# Mutating a nanobody against a Spherulation-specific family 4 protein

The surface covered by this nanobody was a mostly helical patch, with some adjoining loop, on a Spherulation-specific family 4 protein from Micromonosporaceae. It offered aromatic and aliphatic side chains for packing, alongside charged and polar groups.

Target sequence: MTVLLPLYVHPAVAPAAWEPDRLRGTTVVVDGHDDPAYRRVTARLAAAGVPVLGYVDLARATRPLADVLDDVEGWTGHPVGGVFLDRAPTAPSAVGPVALAVRAARRGGLSEVVLNPGTPTDPLYRRLDVGICTFEGGWPDYQRWTGAGGELGDGHLVYSVPPAQLPAARRLMTWRGAGFGLVTDRGLPHPYGGLPSRLDTLTPAG

Starting nanobody (VHH): QVQLVESGGGLVQAGGSLRLSCAASGSTSSIEFAGWYRQAPGKQRELVAAIFLEGITNYADSVKGRFTLSRDNAKNTVYLQMNSLKPEDTAVYYCNVFSDRVYWGQGTQVTVSS

Numbering is sequential along each chain and follows no antibody scheme. None of these binders was made or assayed, so every structure and outcome is a prediction.

In the starting model, the target's helical residue W175 was surrounded by the binder's F33, A50, F52, N96, F98 and V102. Nearby, target R171 paired with binder E32, while binder Q44, L47 and N58 reached the target's loops.

## N96V

The N96V variant was predicted to bind the target far worse than the starting design. In CDR3, N96 had rested against target W175 and hydrogen-bonded to it. Valine's side chain cannot make that bond, a plausible cause of the loss, although the variant could not be placed reliably on the target.

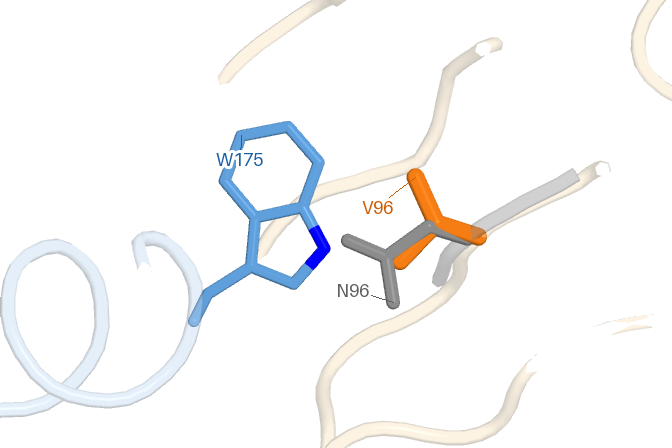
N96V laid onto the earlier design's pose near target W175, with the old side chain gray, the new one orange and the target blue. Throughout, dashed lines are the polar contacts of just the one model drawn; the text follows the consensus of the predictions, so the two can differ.

## F98L

Predicted affinity after F98L was reduced. The ring of F98, also in CDR3, had lain against target R171 and W175. The leucine variant gave no dependable model, but the result suggested that a flat aromatic face suited these partners better than a branched aliphatic group.

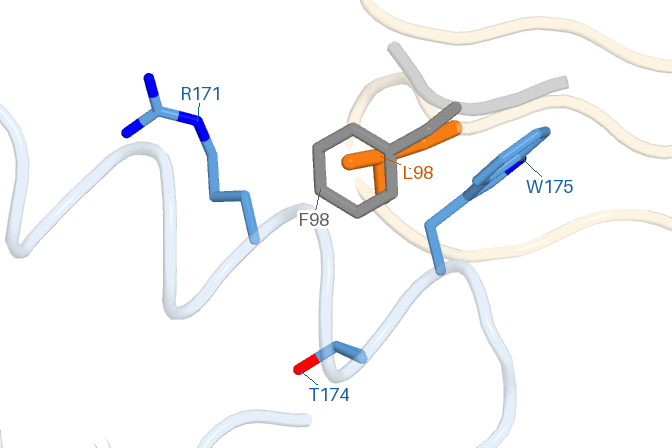
F98L with target R171, T174 and W175.

## N96S

Incorporating N96S was expected to boost affinity, and this variant became the best design so far. Like asparagine, serine touched target W175 and hydrogen-bonded to it, so the contacts alone did not explain the gain. Perhaps the shorter side chain fitted more easily beside the indole ring.

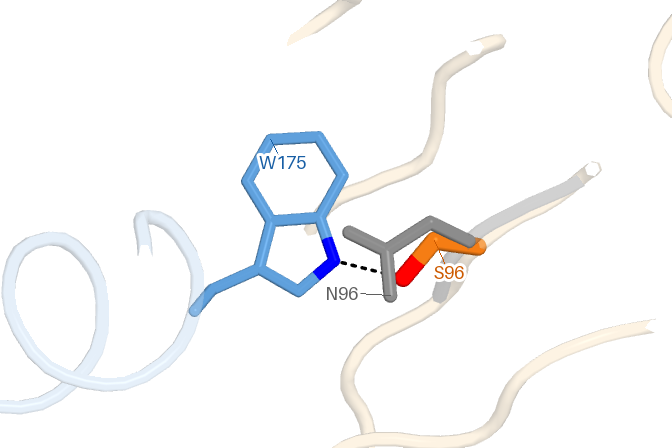
N96S beside target W175.

## F52G/D100G

With F52G/D100G, computed binding came out stronger than for the N96S design, and both mutations were carried forward. In CDR2, F52 had packed against target L172, W175 and R176, whereas glycine made no lasting contact. Position 100 in CDR3 had no stable partner before or after, and binder N58 lost its hydrogen bond to the backbone of target W145.

Lost contacts do not explain an improvement. Less crowding, freer loops or removal of a negative charge might have helped, but neither mutation was tried alone.

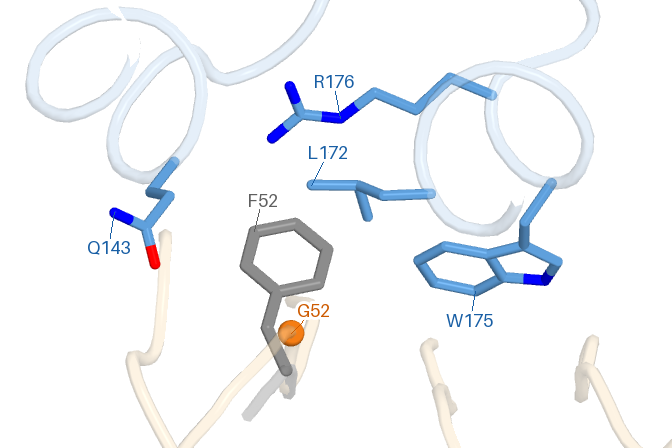
F52G with target Q143, L172, W175 and R176.

## G35L/L53Y

The G35L/L53Y variant was modelled as binding far worse than the best design so far, with no trustworthy pose. G35 in CDR1 had only grazed target W175, while L53 in CDR2 had leaned on target W139 and A168. Both mutations added bulk, and this variant alone could not separate their effects.

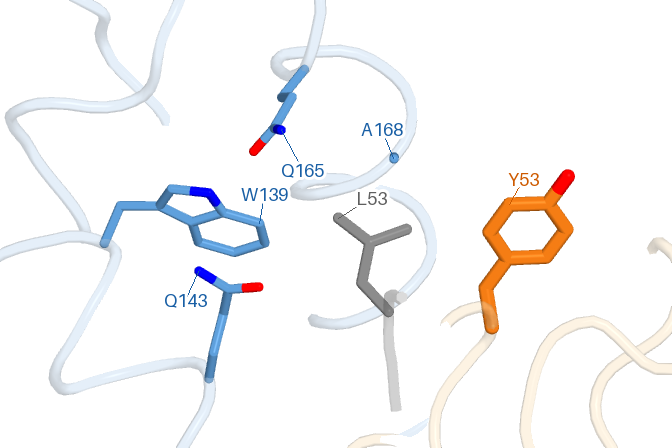
L53Y laid onto the earlier design's pose, with target W139, Q143, Q165 and A168.

## Y59N

Computed affinity after Y59N was essentially unchanged, and the mutation was not kept. Tyrosine and asparagine each merely brushed target T146, suggesting that this CDR2 position contributed little to the interface.

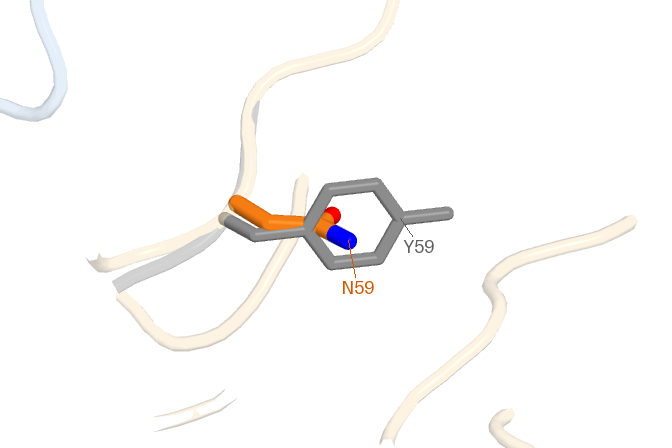
Y59N, with no target residue near enough to draw.

## L53Y

Incorporating L53Y alone was predicted to raise affinity, and it joined N96S/F52G/D100G in the best design so far. Tyrosine preserved leucine's packing against target W139 and A168, extended it to Q143 and Q165, and hydrogen-bonded to Q165. A large ring with a polar tip seemed well suited to this mix of nonpolar groups and amides. The result also pointed to G35L as the damaging part of the earlier pair, possibly through crowding near target W175.

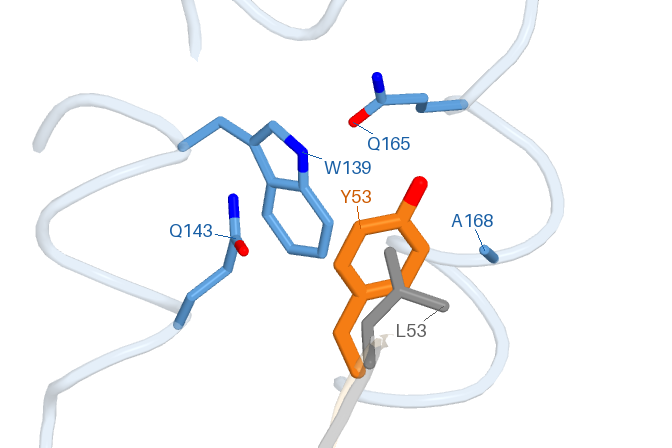
L53Y with target W139, Q143, Q165 and A168.

## E32W/A34T

With E32W/A34T, predicted binding came out far weaker than for the best design so far, and no reliable complex emerged. In CDR1, E32 had packed against target R171 and formed a salt bridge with it, while A34 had scarcely reached target W175. Losing the charge pair was a likely cost, though added bulk at either position could also have mattered.

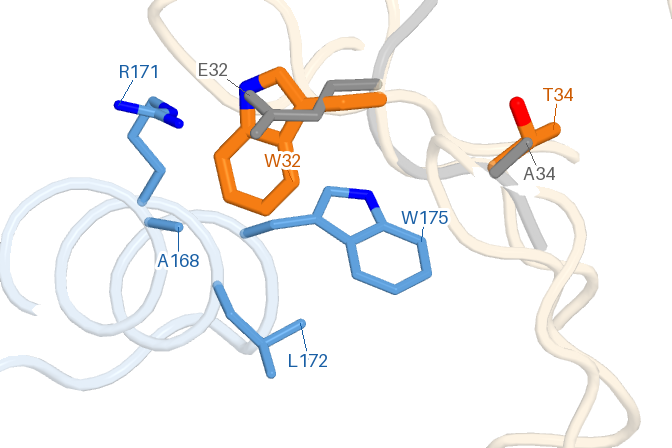
E32W/A34T laid onto the earlier design's pose, with target A168, R171, L172 and W175.

## N58F

The N58F variant was predicted to bind the target worse. In CDR2, N58 had hydrogen-bonded to the backbone of target Q143 and lain against R144. Phenylalanine instead settled against target T146, and that packing apparently did not repay what the amide had provided.

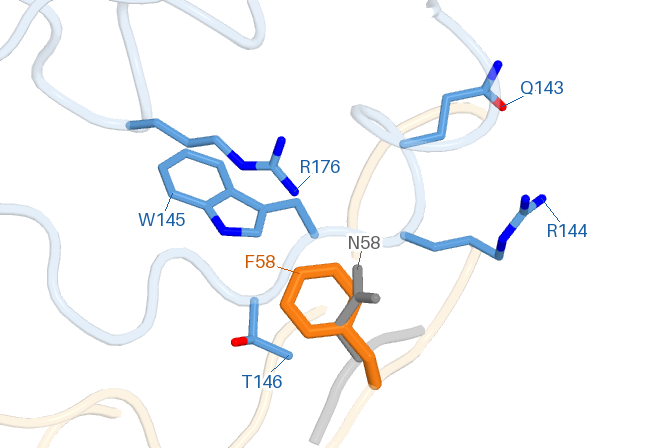
N58F with target Q143, R144, W145, T146 and R176.

## F98L on the later design

Modelled affinity after F98L was sharply reduced relative to the best design so far. Here F98 had contacted target R171, T174 and W175, and the leucine variant again lacked a convincing pose. Losses in both backgrounds supported a role for the aromatic ring, which can interact favorably with arginine and tryptophan.

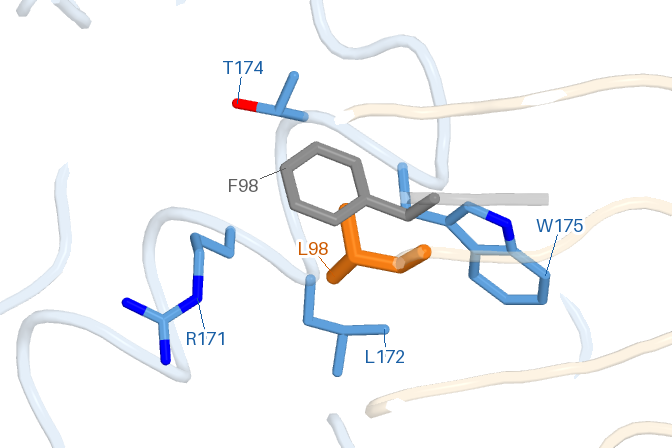
F98L with target R171, L172, T174 and W175.

## S96T

Incorporating S96T was not expected to alter affinity appreciably, so serine stayed. Threonine retained the hydrogen bond to target W175 and added packing against it, without evident benefit. Threonine resembles valine in shape but carries a hydroxyl. Although they were tried in different backgrounds, their contrasting outcomes suggested that hydrogen bonding mattered at this position.

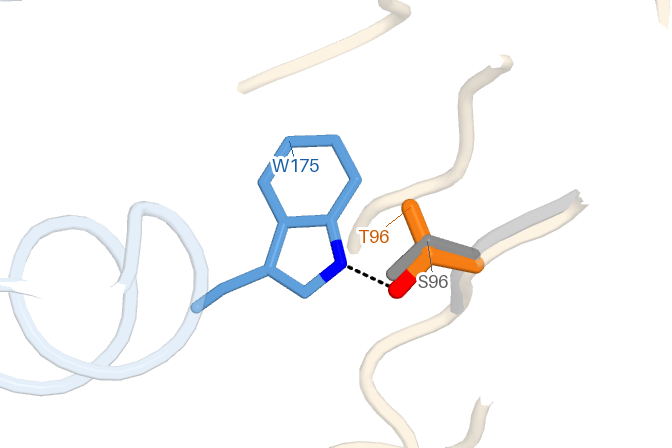
S96T beside target W175.

## Y53L/S96L

With Y53L/S96L, computed binding came out much weaker than for the best design so far, and the binder's placement was uncertain. Y53L removed the ring and hydroxyl that had reached target Q165, while S96L removed the hydroxyl bonded to target W175. Earlier designs had accommodated L53, so S96L was the stronger suspect for so large a drop, though it was not isolated.

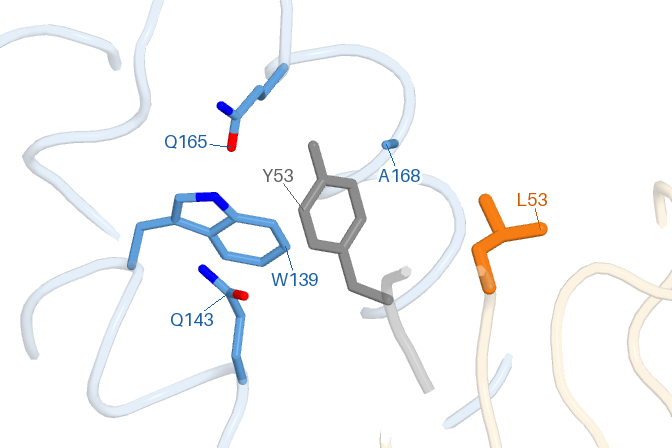
Y53L laid onto the earlier design's pose, with target W139, Q143, Q165 and A168.

## E32G

The E32G variant was predicted to bind far worse and yielded no credible pose. Glycine left no side chain to pack against target R171 or pair with its charge. Since both the very small replacement and the earlier pair containing tryptophan fared badly, the missing salt bridge was the simplest shared explanation.

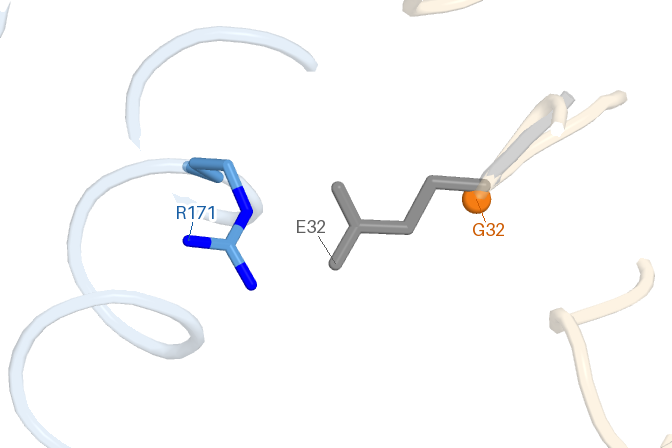
E32G laid onto the earlier design's pose beside target R171.

## F33S

Predicted affinity after F33S was greatly reduced. This CDR1 phenylalanine had spanned target R171, L172 and W175, neighbors on one helical face. The variant could not be positioned with confidence, but a small polar serine presumably could not replace that broad nonpolar contact.

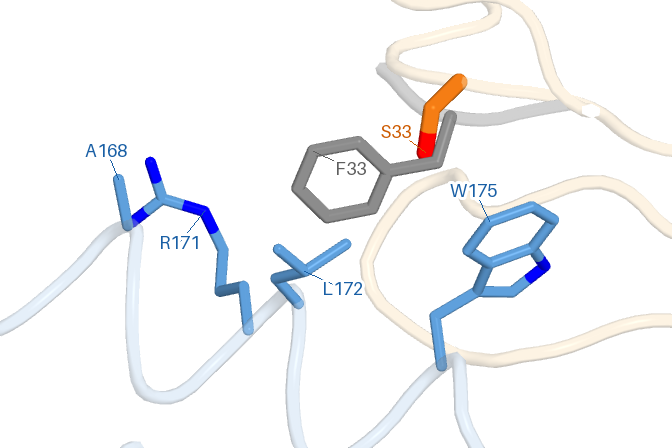
F33S laid onto the earlier design's pose, with target A168, R171, L172 and W175.

## T57I

Incorporating T57I left the expected affinity about the same, and the mutation was not retained. Neither side chain at this CDR2 position engaged the target consistently, so the change in polarity probably had little to act on.

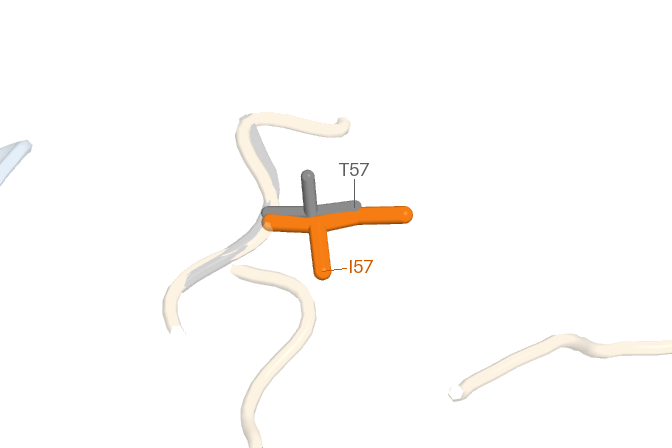
T57I, with no target residue close enough to show.

## The final design

The best design overall carried F52G/L53Y/N96S/D100G. It was predicted to bind far better than the starting nanobody, and its interface was modelled with confidence.

Final sequence: QVQLVESGGGLVQAGGSLRLSCAASGSTSSIEFAGWYRQAPGKQRELVAAIGYEGITNYADSVKGRFTLSRDNAKNTVYLQMNSLKPEDTAVYYCSVFSGRVYWGQGTQVTVSS

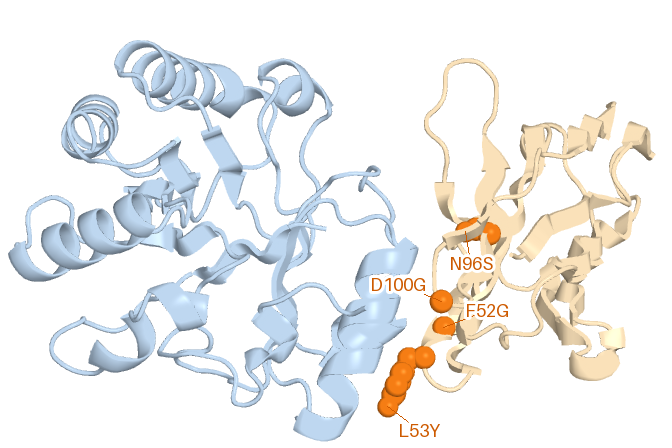
The whole final complex, with the target pale blue, the binder pale orange and the side chains that differ from the start as orange spheres.

## What this target wants from a binder

The predictions favored a binder built around target R171 and W175. That meant an acidic side chain at binder position 32, aromatic rings at 33 and 98, and a small hydrogen-bonding residue, serine or threonine, at 96. Tyrosine at 53 extended the interface to target Q165, and asparagine at 58 supplied a bond to the target's backbone. Binder L47, A50, I56 and V102 added packing but were never varied.

Glycines at binder positions 52 and 100 were favored as a pair, while the mutations tried at 57 and 59 made little difference. The predictions disfavored removing the charge at 32, losing either ring at 33 or 98, placing nonpolar side chains at 58 or 96 and, by inference, adding bulk at 35.